# Fitting a minibinder to the bacterioopsin transcriptional activator

A phenylalanine sits on a helix of the bacterioopsin transcriptional activator, next to a strand. Around it, this target offers oily side chains, charged groups and backbone hydrogen-bonding partners. Here a 94-residue minibinder is mutated against that surface.

Target sequence: MEAWEISFRIKYDYPFIQMSNKYPGVRISMWCVWEREMLHVPLDHEDLMSELEGYADSINLVIENHKRSNDGTVLTMKCSCDVLNSVWNVVERNNCSIVHPAVYLDGWGYFRVISFSEDSTKKLFVDLSRMGQNELLGKKIVHIDSLPSTIWVESFFERLTDRQAEAVVKAFDYGYYASPREVTTDSIATSLGITRSTYEEHLRKAENRLMDALIPYLKLFNAGRRKKNKAISSQVEPSSAGD

Starting binder: SDELEAQKIRMARNIVILVNGSGDSFDFDDDPDEDSDSVFEGDDEHRDEYIEEFAKEFLEINYGDDDDLDDDDKEEILEEIIEDLREYYDEFKQ

Folding the sequences together gives this model.
């Protein structure tokens, strides 16, 4: 079982594509996390900032935060990437993960994705062909030490309801997962004002969903570790640079 | 048409990368790693699988609504698309 990081650019019908055409040379970076969009715009682009604010207003979204830094401004707003033309949705429904941020530049959206199977890869890029003109920029094997867990962690959490997330966080904080275990589920349930059986149901469902999300990465890690050990023991040939 | 040929050329280029990988990594914030071990030699089975799937999608996008084409007509067009993608693929891989 192998995983790949695949980078591509795509032109499609999307507001940030249109804005990146209108403001050439300006890199708009986007993170979509926890039902929020965070957009980074470089310094000295007030007209683009006005257009982003106008877009948010046109779909009845309030910009919740402006945070200026040394290299630009970060706008935070409620996520608008929920329907027809979202590359985000196409990637997720094909069982792939986006590596944040996405970048909009010169009329292109630049994306990096992690794919865990050739079948997912084929289906993803077949679907992307329906969305618009696209160009692959690279495909490389994901190495164990290049798996940035912080980039994909959000997809684990999105599979949990609020109550399921609360259940597992409380279990961790109270020492339920410690060795030896430091708390009972009855004690945690009492602190939350719910029955033991209700708490245990939430906890069991949270654990199942987290394991379903985690196991593909663990399989990749184990397979890569076995390949690395085998390559070390049989390394007798000179290495070559690609390209 | 010229647009249909351009679409096939772009698909074939993408398929070459999907099957064989590339030595390049695209990341705005990182320097590329010159010692990439991501390049790999694809095999004929992976190539044929990608070409077939993309040819089916090309057919659906460009001919799926044509009521004048029966199943035999579409199968013949599909075989032509597969042949064209194979030829473009071979040109790009060289």
């Amino acid at each position: 079982m192998e995983a790949w990081e695949i980078s591509f650019r795509i032109k499609y019908d999307y507001p940030f594509i249109q804005m990146s055409n209108k403001y050439p040379g300006v890199r708009i970076s986007m993170w979509c996390v926890w039902e929020r969009e965070m957009l980074h715009v470089p310094l000295d682009h007030e007209d683009l900032m006005s257009e982003l604010e106008g877009y948010a207003d046109s779909i009845n979204l309030v910009i919740e935060n402006h945070k200026r830094s040394n290299d630009g401004t970060v706008l935070t707003m409620k996520c608008s990437c929920d329907v027809l033309n979202s590359v985000w949705n196409v990637v997720e429904r094909n069982n792939c993960s986006i590596v944040h941020p996405a970048v909009y530049l010169d009329g292109w959206g630049y994306f990096r994705v992690i794919s865990f199977s050739e079948d997912s890869t084929k289906k993803l890029f077949v679907d992307l062909s329906r969305m618009g003109q696209n160009e692959l920029l690279g495909k490389k094997i994901v190495h164990i030490d290049s798996l940035p867990s912080t980039i994909w962690v959000e997809s684990f959490f999105e599979r949990l309801t609020d109550r399921q997330a609360e259940a597992v966080v409380k279990a961790f904080d109270y020492g339920y997962y410690a060795s030896p275990r430091e708390v009972t589920t009855d004690s945690i349930a009492t602190s939350l004002g719910i029955t033991r059986s209700t708490y245990e149901e939430h906890l069991r469902k949270a654990e199942n969903r987290l394991m379903d999300a985690l196991i593909p990465y663990l399989k990749l890690f184990n397979a890569g570790r076995r390949k690395k050990n085998k390559a070390i023991s049989s390394q007798v040939e000179p290495s070559s640079a690609g390209d | 048409s010229d647009e249909l040929e351009a679409q096939k050329i772009r698909m074939a280029r993408n398929i070459v990368i999907l099957v064989n990988g590339s030595g390049d990594s695209f990341d705005f914030d990182d320097d590329p790693d010159e010692d990439s071990d991501s390049v790999f030699e694809g095999d004929d089975e992976h190539r044929d699988e990608y070409i077939e799937e993309f040819a089916k999608e090309f057919l659906e996008i460009n001919y799926g609504d044509d009521d004048d084409l029966d199943d035999d007509d579409k199968e013949e067009i599909l075989e032509e698309i597969i042949e064209d993608l194979r030829e473009y693929y071979d040109e790009f891989k060289q």

Every structure and binding effect described here is predicted by computation, not measured.

At the start, the binder's first helix lies against the target strand around Leu136, and its second helix meets target Lys122, Phe125 and Val126. The loop between them reaches toward target Tyr110. Each round mutates the parent, meaning the best binder so far.

## Round 1: p.Leu18Tyr, p.Phe28Arg, p.Ile61Val

In the first helix, binder Leu18 rests against target Phe125 and Leu136, and its backbone hydrogen-bonds to Lys139. Loop residue Phe28 contacts target Arg27, Val103, Leu105 and Tyr110, while second-helix Ile61 grazes target Ser129 and Arg130.

The predicted effect is strongly negative, and no reliable binding arrangement emerges. Tyrosine may crowd the leucine's site, though any of the mutations could be responsible.

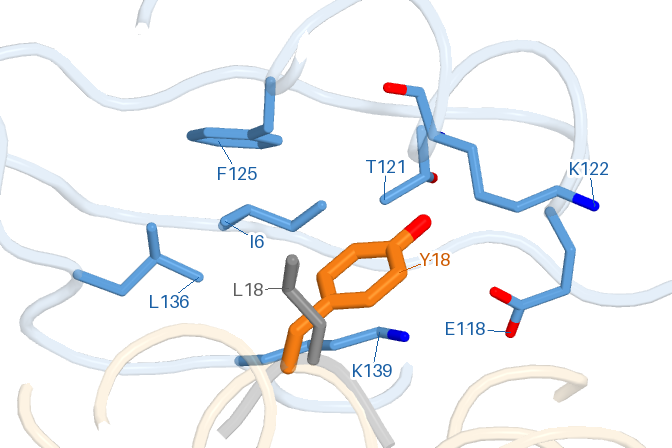
Binder p.Leu18Tyr near target Phe125, Leu136 and Lys139, with the old side chain gray, the new one orange and target residues blue. In every panel, a dashed line is a polar contact in that particular model; the text goes by what most predictions agree on, which may be fewer bonds.

## Round 2: p.Asn14Gln, p.Asp24Glu, p.Phe28Trp, p.Asp37Ile

Binder Asn14, in the first helix, hydrogen-bonds to the target backbone at Asn134 and Leu136. In the loop, Asp24 brushes target Gly138 and Phe28 covers the Tyr110 patch. Second-helix Asp37 hydrogen-bonds to target His143.

This variant is a far poorer predicted binder, with no dependable placement. Backbone hydrogen bonds demand precise geometry, so glutamine's extra length is one suspect.

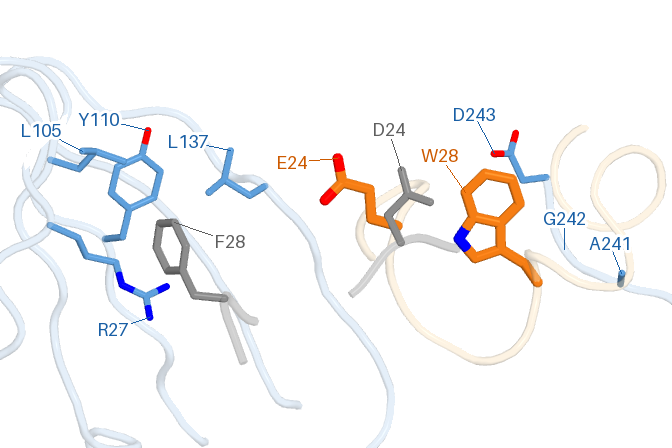
Binder p.Phe28Trp and p.Asp24Glu, overlaid near target Arg27, Leu105, Tyr110 and Leu137.

## Round 3: p.Asn14Asp, p.Glu49Lys

Binder Asn14 holds the target strand, and second-helix Glu49 forms a salt bridge with target Lys122.

Predicted binding is greatly reduced, leaving the complex uncertain. Aspartate lacks asparagine's side-chain hydrogen-bond donor, and lysine may repel target Lys122. Either could explain the loss.

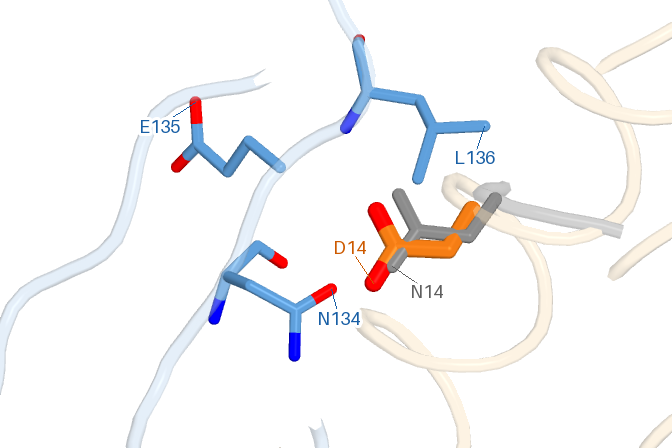
Binder p.Asn14Asp, overlaid beside target Asn134, Glu135 and Leu136.

## Round 4: p.Phe28Leu, p.Phe40Tyr

Binder Phe28 occupies the patch around target Tyr110, while second-helix Phe40 leans on target Trp4 and Lys139.

Predicted binding is essentially unchanged, so the parent stays. Leu28 still meets target Arg27, Val103 and Tyr110, but Tyr40 has no lasting contact. Neither phenylalanine appears indispensable.

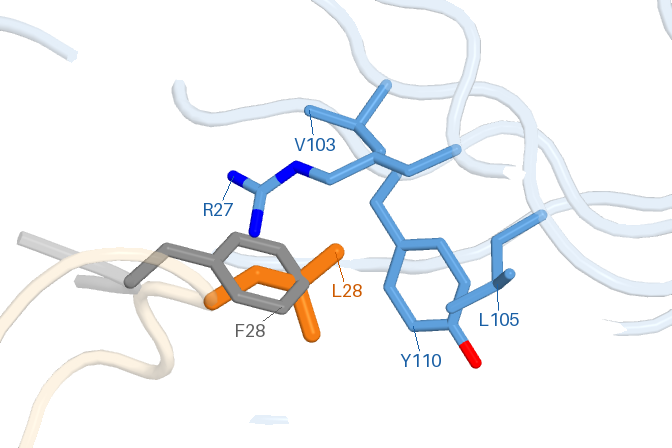
Binder p.Phe28Leu with target Arg27, Val103, Leu105 and Tyr110.

## Round 5: p.Arg13Tyr, p.Leu18Lys

On the binder's first helix, Arg13 just reaches target Glu135, and Leu18 sits against target Phe125 and Leu136.

The pair is expected to reduce affinity sharply. The new contacts cannot be established, but putting a charge against oily side chains is probably costly.

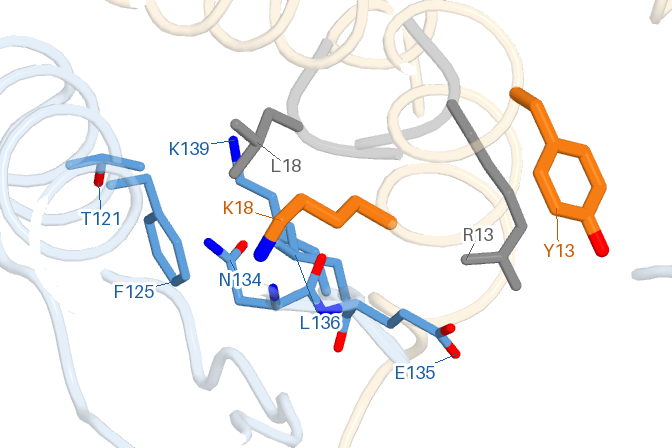
Binder p.Arg13Tyr and p.Leu18Lys, overlaid near target Phe125, Glu135 and Leu136.

## Round 6: p.Phe26Val, p.Val39Gln, p.Phe54Lys

Binder Phe26, in the loop, touches target Tyr110 and Leu137. In the second helix, Val39 has no regular partner, while Phe54 meets target Phe125 and Val126.

The result is a much poorer predicted binder without a trustworthy placement. Replacing the hydrophobic ring of Phe54 with a charge is a plausible cause, although it is not tested alone.

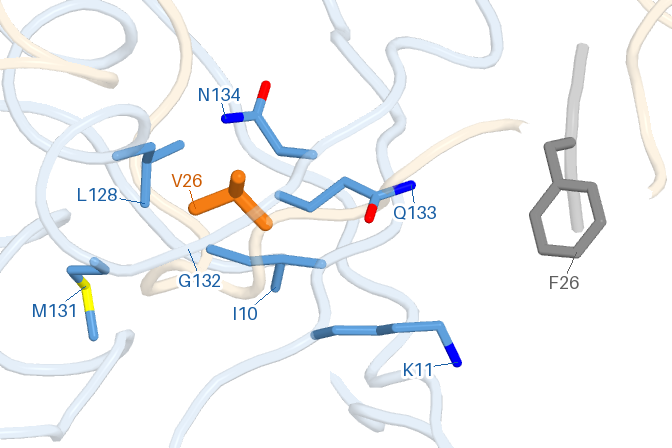
Binder p.Phe26Val, overlaid near target Ile10, Leu128 and Met131.

## Round 7: p.Ser22Thr, p.Ser25Gly, p.Phe40Tyr, p.Glu57Val

In the binder's loop, Ser22 hydrogen-bonds to the backbone of target Lys139, and Ser25 touches target Lys140. Phe40 meets target Trp4 and Lys139. Second-helix Glu57 lies against target Val126 and pairs with Arg130.

The predicted effect is positive, and this variant becomes the parent. The binder shifts, with Val57 against target Val126 and Ser129 and Tyr40 against target Trp4. Thr22 keeps the backbone pairing, while Gly25 and Asp24 gain backbone hydrogen bonds to target Leu137. Both the added pairing and valine's oily contact may help.

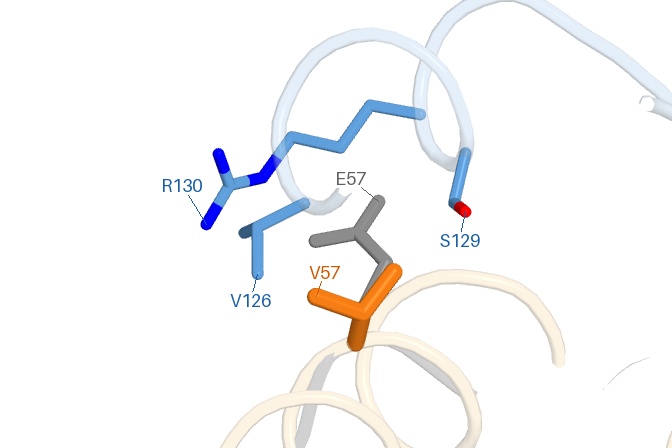
Binder p.Glu57Val with target Val126, Ser129 and Arg130.

## Round 8: p.Met11Phe, p.Glu49Asp

Binder Met11, in the first helix, makes no sustained contact, and Glu49 now only skims target Lys122.

Predicted binding is improved, and both mutations carry forward. Phe11 lightly touches target Ser129, while Asp49 forms a salt bridge with target Lys122. The shorter acid may position its charge better, though the phenylalanine could also contribute.

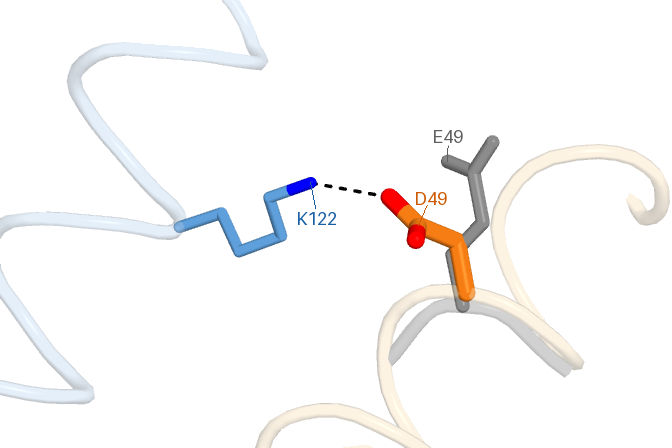
Binder p.Glu49Asp with target Lys122.

## Round 9: p.Arg13Lys, p.Asp24Leu, p.Phe28Leu, p.Glu60Met

Binder Arg13 and Asp24 graze target Leu136 and Leu137, respectively. Phe28 contacts target Arg27, Val103 and Tyr110, and second-helix Glu60 forms a salt bridge with target Arg130.

This set is expected to reduce affinity and is dropped. Met60 still touches target Arg130 but cannot pair with its charge, and the other new residues make no lasting contact. Several small losses may add up.

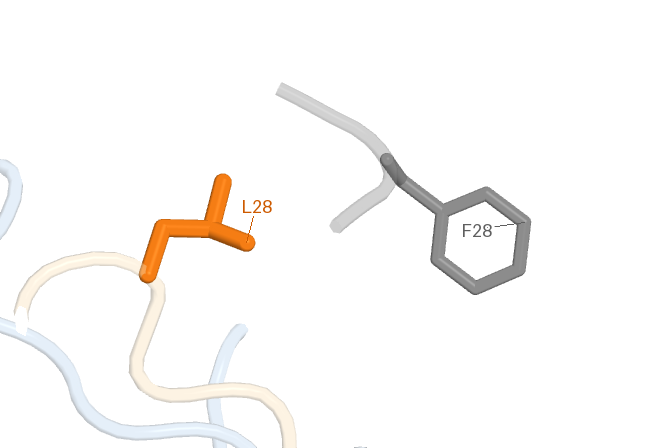
Binder p.Phe28Leu, with no target residue near enough to draw.

## Round 10: p.Leu18Lys, p.Phe26Met, p.Tyr40Arg, p.Glu53Met

Binder Leu18 covers target Phe125 and Leu136, and Phe26 lies in a patch that includes target Tyr110 and Leu137. Tyr40 meets target Trp4 and Lys139, while second-helix Glu53 touches target Lys122.

Predicted binding is severely reduced, with no credible arrangement. As in round 5, a lysine at binder position 18 may suit its hydrophobic surroundings poorly.

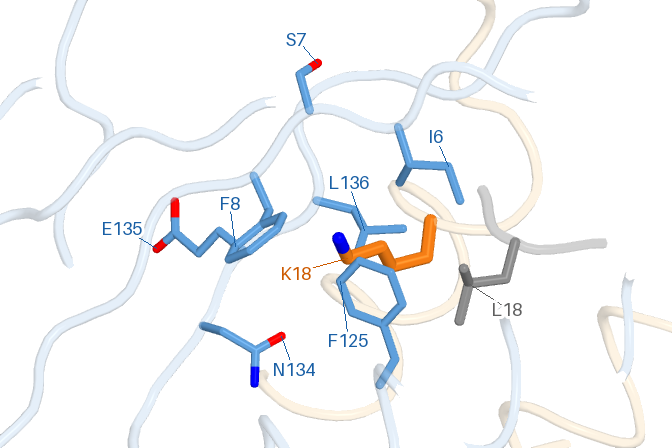
Binder p.Leu18Lys, overlaid near target Phe8, Phe125 and Leu136.

## Round 11: p.Asp30Glu, p.Glu60Ala, p.Ile61Asn

Binder Asp30, in the loop, has no consistent partner. Glu60 pairs with target Arg130, and Ile61 brushes target Ser129 and Arg130.

The predicted effect is about neutral, and the parent is retained. Glu30 and Ala60 make no stable contact, while Asn61 hydrogen-bonds to the backbone of target Ser129. The lost salt bridge may matter little, or new hydrogen bonding may offset it.

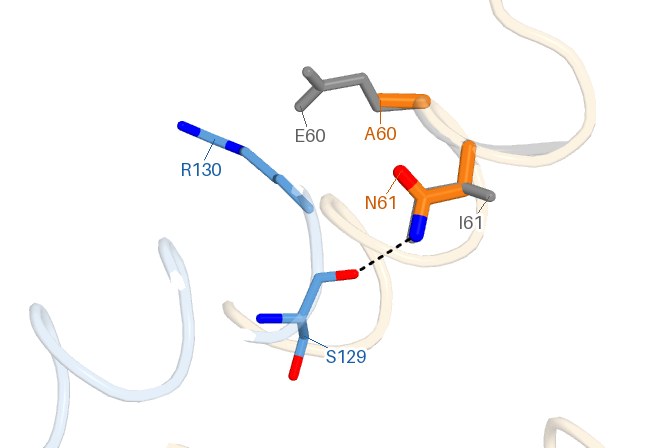
Binder p.Ile61Asn and p.Glu60Ala with target Ser129 and Arg130.

## Round 12: p.Arg10Gln, p.Phe26Ile, p.Tyr50Phe

Binder Arg10, in the first helix, touches target Gln133, and Phe26 sits by target Tyr110 and Leu137. Second-helix Tyr50 hydrogen-bonds to target Glu118 and lies along Lys122.

This is a better predicted binder and becomes the parent. In a shifted arrangement, Gln10 meets target Glu135, Phe50 stays on target Lys122, and Ile26 disengages. Binder Thr22 gains a hydrogen bond to the backbone of target Lys139. The shift may improve the overall fit, but the contacts alone do not explain the gain.

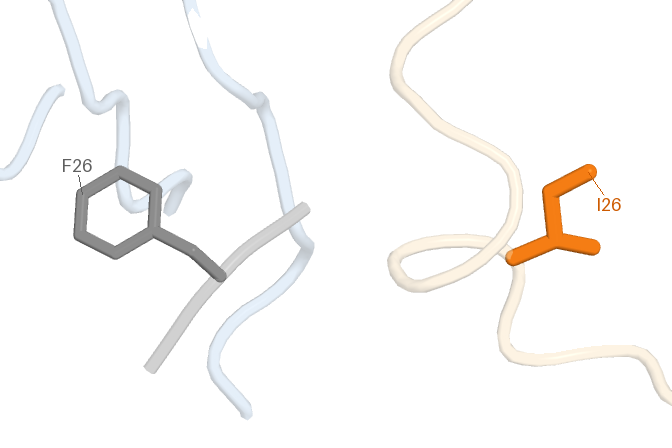
Binder p.Phe26Ile, with no target residue within drawing range.

## Round 13: p.Ile9Lys, p.Gln10Arg, p.His46Leu, p.Phe50Glu

In the binder's first helix, Ile9 has no steady partner and Gln10 touches target Glu135. In the second, His46 and Phe50 contact target Glu118 and Lys122, respectively.

The predicted effect is negative. The binder moves, Arg10 reaches target Gln133 and Glu135, and neither Lys9 nor Leu46 engages. Glu50 forms a salt bridge with target Lys122, but binder Asp49 loses its own and Thr22 loses a hydrogen bond. The new bridge may merely replace the old one, at the cost of an aromatic contact.

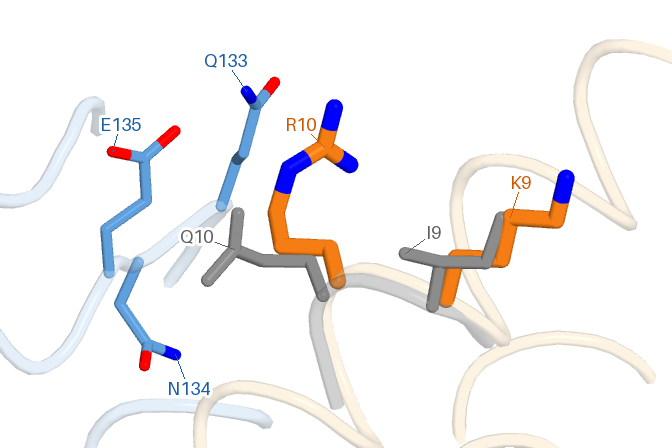
Binder p.Gln10Arg and p.Ile9Lys with target Gln133, Asn134 and Glu135.

## Round 14: p.Gln10Met, p.Ile17Tyr, p.Leu18Phe, p.Phe54Val

Binder Gln10 touches target Glu135, and first-helix Ile17 rests on target Leu136 and Gly138. Binder Leu18 and Phe54 both press against target Phe125.

These mutations are expected to reduce affinity greatly. The binder shifts, placing Met10 on target Asn134 and Glu135, and Tyr17 on target Leu136 and Leu137. Phe18 now faces target Glu118, Thr121 and Lys122, while Val54 scarcely reaches target Phe125. Uncovering that ring is a likely cause.

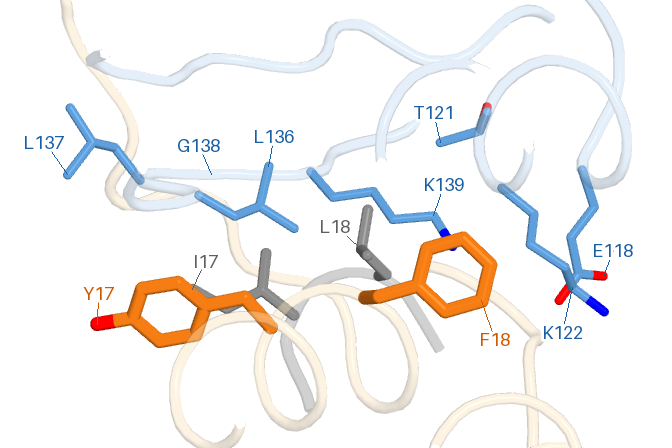
Binder p.Leu18Phe and p.Ile17Tyr with target Glu118, Thr121, Lys122, Leu136 and Leu137.

## Round 15: p.Thr22Trp, p.Asp24Glu, p.His46Arg

Binder Thr22 lies against target Gly138 and hydrogen-bonds to the Lys139 backbone. Asp24 touches target Lys140, and His46 touches target Glu118.

Predicted binding is reduced, so the parent stands. Trp22 only grazes target Lys139, and Glu24 loses contact. Arg46 gains a salt bridge with target Glu118, apparently too little to compensate for the lost hold on the strand.

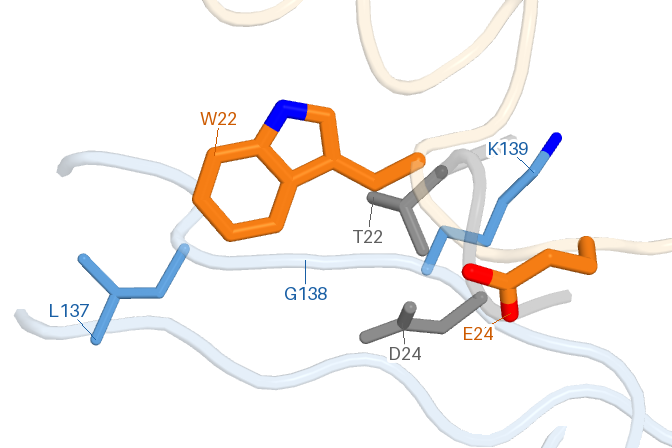
Binder p.Thr22Trp and p.Asp24Glu with target Leu137, Gly138 and Lys139.

## The resulting design

The best design is the round 12 variant, which also carries the mutations of rounds 7 and 8. It is a far better predicted binder than the start, with a confidently modelled interface.

Final binder: SDELEAQKIQFARNIVILVNGTGDGIDFDDDPDEDSDSVYEGDDEHRDDFIEEFAKVFLEINYGDDDDLDDDDKEEILEEIIEDLREYYDEFKQ

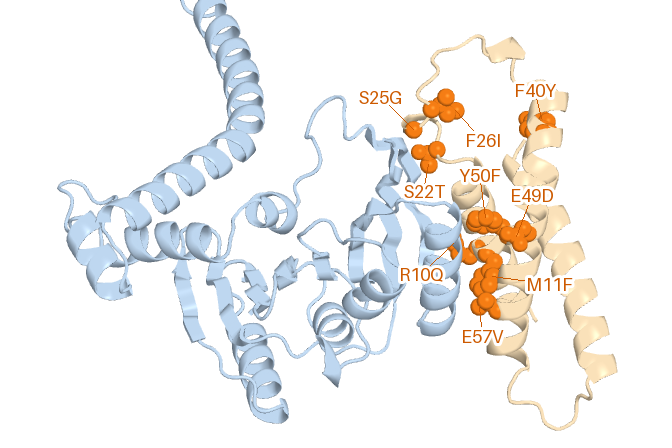
The final complex, with the target pale blue, the binder pale orange and side chains that differ from the start as orange spheres.

## What this target wants

No mutation is tested alone, so preferences at single positions are inferences. The predictions favor hydrophobic cover over target Phe125, Val126 and Leu136, supplied by binder Ile17, Leu18, Phe54 and Val57. They also favor compact polar residues that hydrogen-bond to the target strand's backbone, namely binder Asn14 and Thr22.

At the rim, target Lys122 appears to suit an acid at binder position 49 beside an aromatic ring at 50. The salt bridge from binder Glu60 to target Arg130 looks replaceable, and the loop's contacts around target Tyr110 are absent from the best design.

The predictions argue against charge or larger rings at binder position 18, small or charged residues at 54, a positive charge at 49, bulk at 22, and even close substitutes for Asn14.